# Fitting a nanobody to the ATP synthase epsilon chain

A protein surface that mixes oily side chains with charged ones poses a chemical problem: a binder has to cover the former without stranding the latter away from water. Our target, the ATP synthase epsilon chain of Prochlorococcus marinus, offers such a mixture, largely on its beta strands. The structures and binding effects described here are all computed, and only experiments could confirm them.

Target sequence: MSLTLRVLAPDQSVFDGTAEEVILPSTTGLIGILPGHISLVTALDIGVMRVRTNGAWNSIALMGGFAEVEADDVTVLVNGAELGDSIDATTAEAELEQAKAKVSQMEGQEPSTEKIKAQQTFNRARARVQATK

Starting nanobody: QVQLQESGGGSVQPGGSLTLSCAASGYVYKVFLWGWFRQAPGKENEGVAAISIVLGLTTYADSVKGRFTISRDNAKDTVYLRMNSLKPEDTAIYYCASLHLDKGTGIAEYYWGQGTQVTVSS

Residues are numbered sequentially along each chain, without an antibody numbering scheme. Each trial mutates the baseline, the best design so far, and is compared with it.

## Trial 1: T59W

What happens when T59W puts tryptophan into the nanobody's CDR2 loop?

Result: Computed binding goes down, and the baseline stands. Thr59 rests against the target's Val41, Thr42 and Phe66 and hydrogen-bonds to the backbone of Ala43. The mutant has no reliable pose to inspect, but a bulky indole may simply not fit where threonine does.

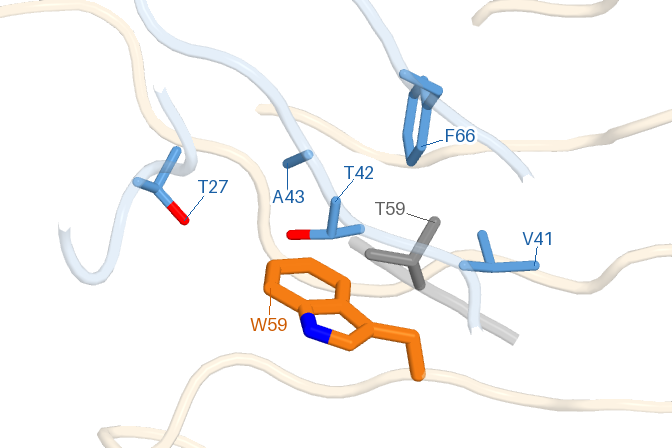
T59W near target Val41, Thr42, Ala43 and Phe66, with the old side chain in gray, the new one in orange and target residues in blue. Dashes in these pictures mark polar contacts in a single prediction; only those that persist from model to model count as bonds in the text.

## Trial 2: S52R and G106N

How does the nanobody respond to S52R in CDR2 with G106N in CDR3?

Result: The pair is predicted to diminish binding and is dropped. In the baseline, Ser52 hydrogen-bonds to the target's Glu68, and the Gly106 backbone to its Arg6. Arginine could suit a glutamate in principle, but the mutant cannot be placed with confidence, and neither mutation can be singled out.

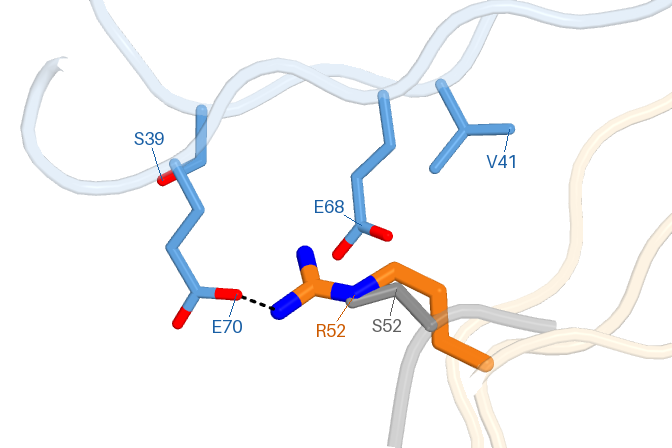
S52R beside target Ser39, Val41, Glu68 and Glu70.

## Trial 3: S52H and L101Q

What about S52H, paired with L101Q in CDR3?

Result: This variant is predicted to bind more weakly, so the starting design stays. Histidine replaces the small hydroxyl partner of target Glu68, while glutamine replaces a leucine lying against target Arg6. The pose is again uncertain, leaving the cause open.

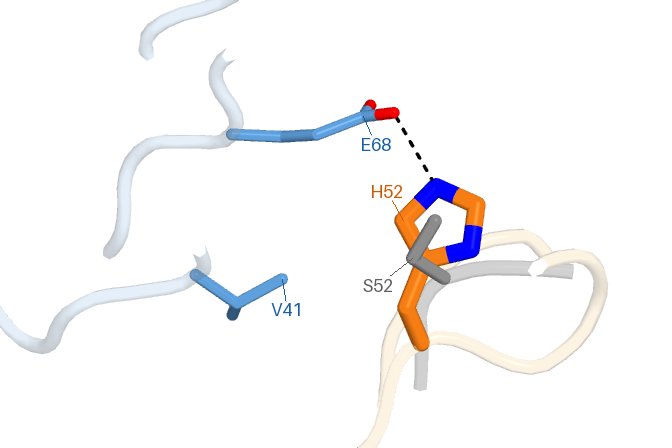
S52H with target Val41 and Glu68.

## Trial 4: F32K

What does F32K do in CDR1?

Result: Computed binding goes up sharply, and F32K enters the baseline. Phe32 only grazes the target's Glu68, whereas Lys32 lies along it and forms salt bridges with both Glu68 and Glu70. A flexible, positive side chain probably complements this acidic patch far better than a neutral ring. The nanobody's Ser52 also settles against Glu68, and its Tyr110 gains a hydrogen bond to the target's Val78 backbone.

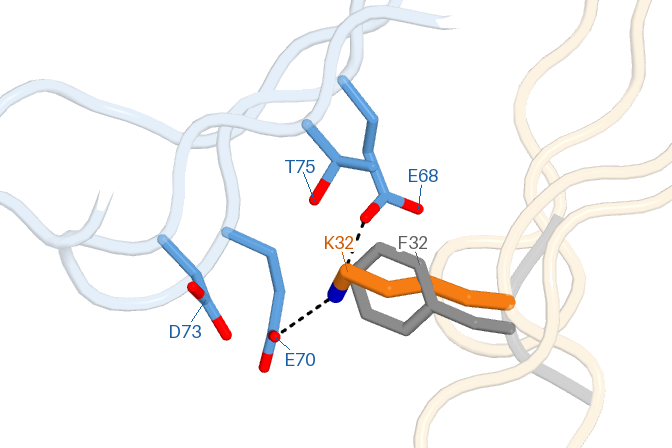
F32K among target Glu68, Glu70, Asp73 and Thr75.

## Trial 5: L55F and A97L

How do two larger hydrophobic residues fare, L55F in CDR2 and A97L in CDR3?

Result: The modelled interface deteriorates badly, and neither is kept. Leu55 touches target Ser39, Glu68 and Glu70, but Phe55 retains only Ser39. Position 97 stays at the fringe of target Leu77. The nanobody's Ser52 also loses its hold on Glu68, suggesting that added bulk disturbs the fit around the acidic patch.

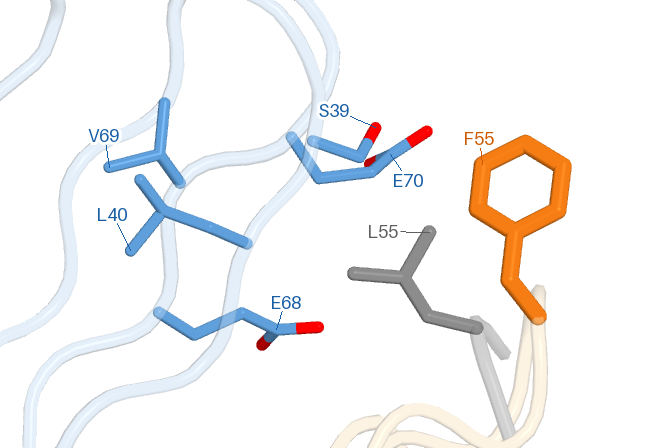
L55F near target Ser39, Glu68 and Glu70.

## Trial 6: K32N and L33E

What follows from changing two CDR1 neighbours, K32N and L33E?

Result: The predicted loss is large, and the baseline holds. Asparagine lacks the charge behind Lys32's salt bridges, and glutamate replaces a leucine that sits against target Leu77. No dependable pose emerges, but making this loop more negative beside an acidic patch is a plausible cause.

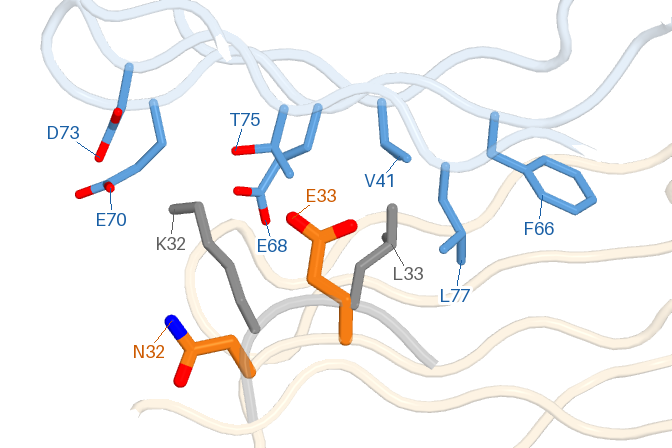
L33E and K32N, laid onto the earlier design's pose, with target Glu68, Glu70 and Leu77.

## Trial 7: Y110W

Does it matter if Y110W swaps one aromatic residue for another in CDR3?

Result: It is predicted to diminish binding, so tyrosine stays. Tyr110 covers the target's Leu8, Ala9, Pro10 and Leu77 and hydrogen-bonds to the Val78 backbone. Trp110 keeps only Pro10 and Leu77, and some CDR2 packing slips too. The larger ring may sit awkwardly here and shift the nanobody.

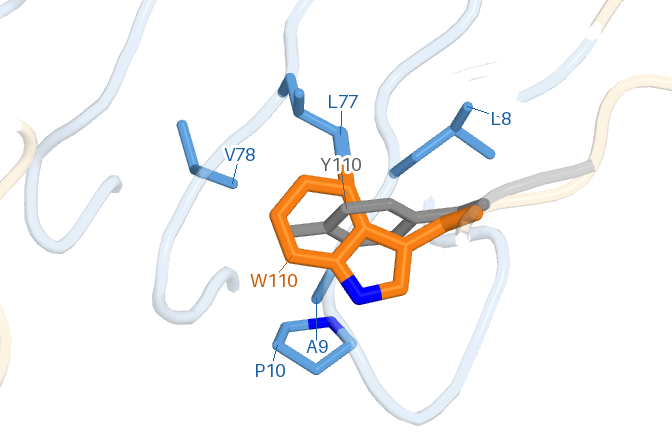
Y110W beside target Leu8, Ala9, Pro10, Leu77 and Val78.

## Trial 8: V54K and L99V

What comes of V54K in CDR2 together with L99V in CDR3?

Result: The modelled interface improves, and both mutations join the baseline. Val54 has no lasting contact, but Lys54 forms a salt bridge with target Glu70. Lys32 gives up that partner while keeping its bridge to Glu68, so the lysines appear to divide the patch between them. Val99 retains target Leu8 and trades Thr75 for the more hydrophobic Leu77. Either mutation could contribute.

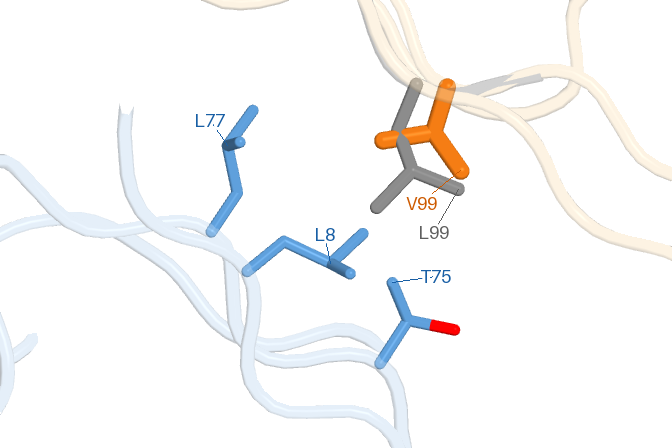
L99V with target Leu8, Thr75 and Leu77.

## Trial 9: L55H and T59V

How do L55H and T59V, both in CDR2, affect the design?

Result: Computed binding is essentially unchanged, and the baseline remains. His55 exchanges leucine's packing for a hydrogen bond to target Glu70, while Ser52 loses its own to Glu68. Val59 cannot hydrogen-bond to the target's Ala43 as threonine does, but packs against it and keeps the other neighbours. Valine's threonine-like shape may be what matters.

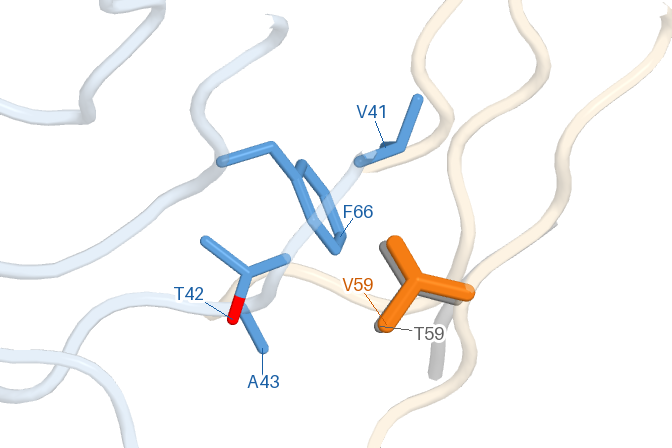
T59V against target Val41, Thr42, Ala43 and Phe66.

## Trial 10: L55T and A108I

What is the effect of L55T in CDR2 alongside A108I in CDR3?

Result: The pair is predicted to boost binding and is carried forward. Thr55 only brushes target Ser39 and Glu70, withdrawing a greasy side chain from the glutamates. Ile108 leans on target Arg6 as alanine does, with more hydrocarbon to offer. Elsewhere, Lys32 gains a hydrogen bond to target Thr75, and Leu57 reaches target Ser39. The credit cannot be divided between the mutations.

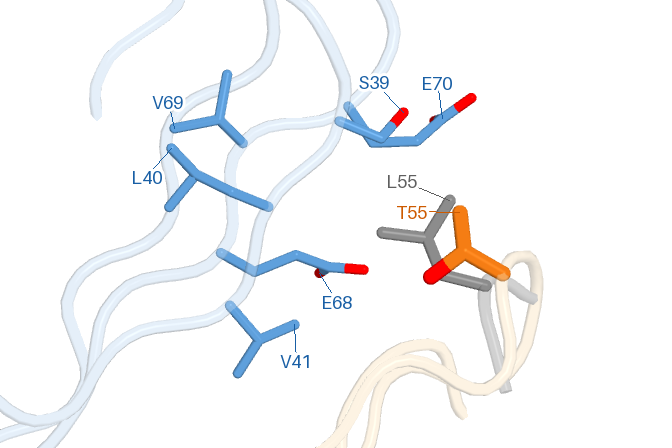
L55T near target Ser39, Glu68 and Glu70.

## Trial 11: G106D and Y110S

Where do G106D and Y110S, both in CDR3, leave the design?

Result: Predicted binding holds level, and neither is adopted. Asp106 preserves the backbone hydrogen bond to target Arg6. Ser110 touches only target Leu8, losing the hydrogen bonds that Tyr110 by now makes to the backbone of Ala9, Gln12 and Ser13. A new salt bridge from Lys32 to target Asp73 may compensate. In this pairing, at least, tyrosine looks dispensable.

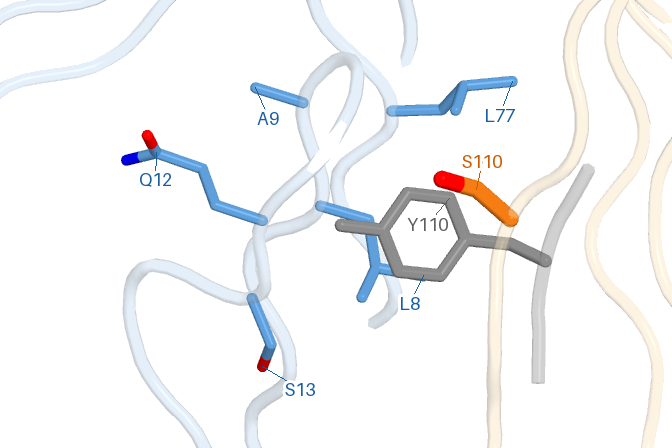
Y110S with target Leu8, Ala9, Gln12 and Ser13.

## Trial 12: K32N and S52K

What if K32N and S52K move a lysine from CDR1 to CDR2?

Result: Computed binding goes down steeply, and the baseline is retained. Lys52 forms salt bridges with target Glu68 and Glu70, but Asn32 scarcely reaches Glu68 and drops the hydrogen bond to Thr75. The nanobody's Leu57 also comes off target Leu40 and Val41. Placement of the charge seems to matter, perhaps because a long residue at 52 crowds nearby packing.

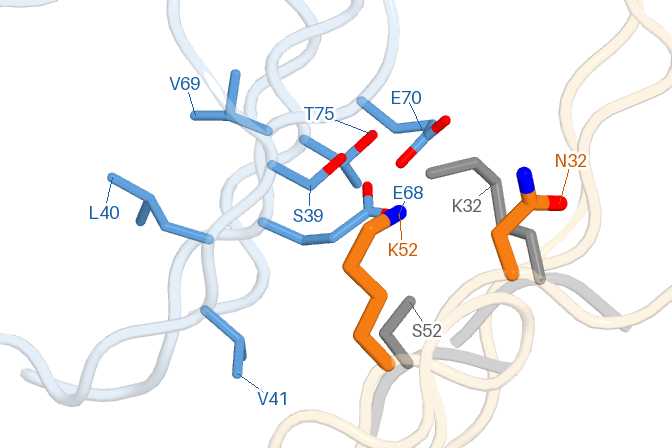
S52K and K32N around target Val41, Glu68, Glu70 and Thr75.

## Trial 13: D102P and I108L

How does CDR3 take to D102P and I108L?

Result: The modelled interface is about as good as before, so the baseline stays. Asp102 has no stable target contact, and Pro102 merely skims target Arg6. Leu108 rests on that arginine as isoleucine does, consistent with a largely like-for-like exchange.

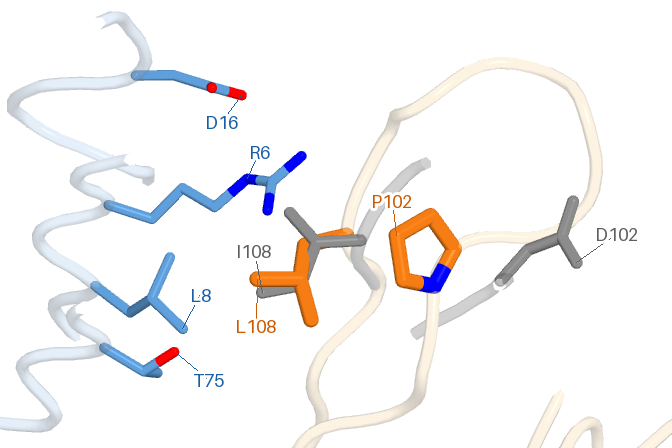
I108L and D102P near target Arg6, Leu8 and Asp16.

## Trial 14: L33S and T59F

What happens with L33S in CDR1 and T59F in CDR2?

Result: This variant is predicted to bind much more weakly and is set aside. Ser33 all but loses leucine's contact with target Glu68. Phe59 packs against target Val41, Thr42, Ala43 and Phe66 without threonine's hydrogen bond. Since the valine variant tolerates losing that bond, the ring's bulk or the loss of Leu33 is a likelier cause. Leu57 and Val99 each lose a hydrophobic target partner too.

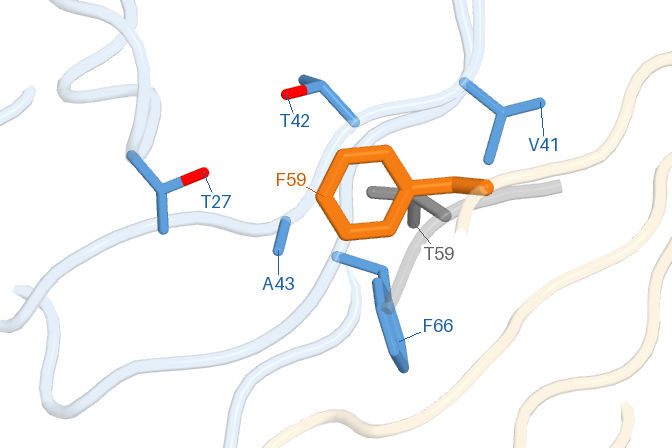
T59F beside target Val41, Thr42, Ala43 and Phe66.

## Trial 15: L57I and I108L

Do the isomer swaps L57I in CDR2 and I108L in CDR3 make a difference?

Result: They bring a predicted loss and are not kept. Ile57 still meets target Ser39, Leu40 and Val41, and Leu108 still meets Arg6, so these contacts do not explain it. Elsewhere, Lys32 loses its bond to target Thr75, but that also happens in the level trial 13. Because that trial includes I108L, suspicion falls tentatively on L57I.

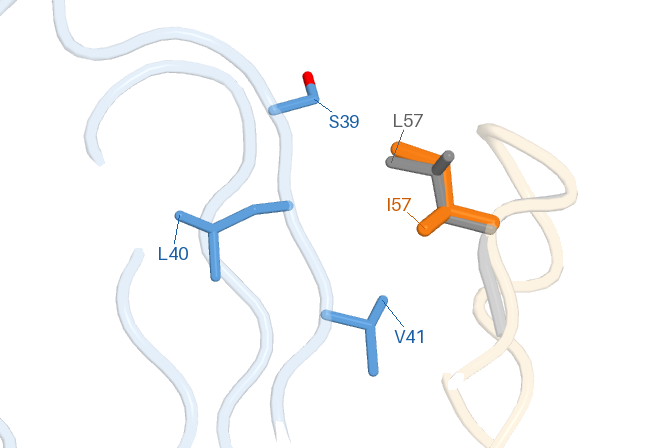
L57I against target Ser39, Leu40 and Val41.

## What this target wants

The best design comes from trial 10 and carries F32K, V54K, L55T, L99V and A108I. It has a confidently modelled interface and is predicted to bind far more tightly than the starting nanobody.

Final nanobody: QVQLQESGGGSVQPGGSLTLSCAASGYVYKVKLWGWFRQAPGKENEGVAAISIKTGLTTYADSVKGRFTISRDNAKDTVYLRMNSLKPEDTAIYYCASVHLDKGTGIIEYYWGQGTQVTVSS

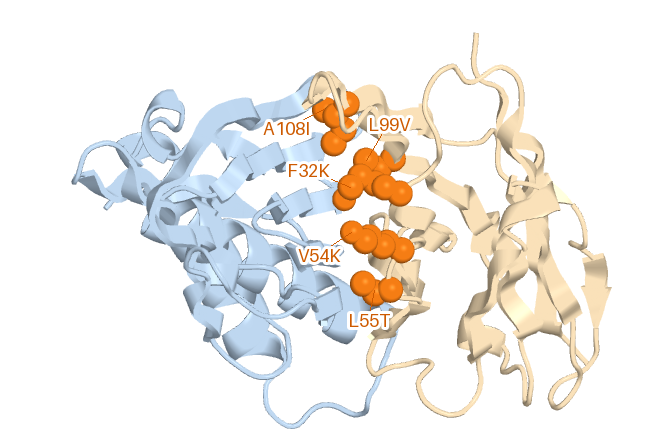
The final complex, with the target in pale blue, the nanobody in pale orange and side chains that differ from the start as orange spheres.

Above all, the predictions favor well-placed positive charge facing the target's Glu68 and Glu70. Lysine at nanobody position 32 has the clearest support, with another at 54 and small polar residues at 52 and 55.

Around that patch, they favor moderately sized side chains: leucine at 33 and 57, threonine or valine at 59, valine at 99 against target Leu8 and Leu77, and isoleucine or leucine at 108 against target Arg6. Tyr110 bonds to the target's backbone, though serine is tolerated alongside G106D. The nanobody's framework residues Phe37, Asn45 and Trp112, never varied, add contacts with target Phe66, Asn79 and Pro10.

The predictions argue most directly against tryptophan at 59 or 110. With less certainty, because these mutations come in pairs, they also disfavor phenylalanine at 55 or 59, larger residues at 52, polar replacements for Leu33, and giving up the charge at 32.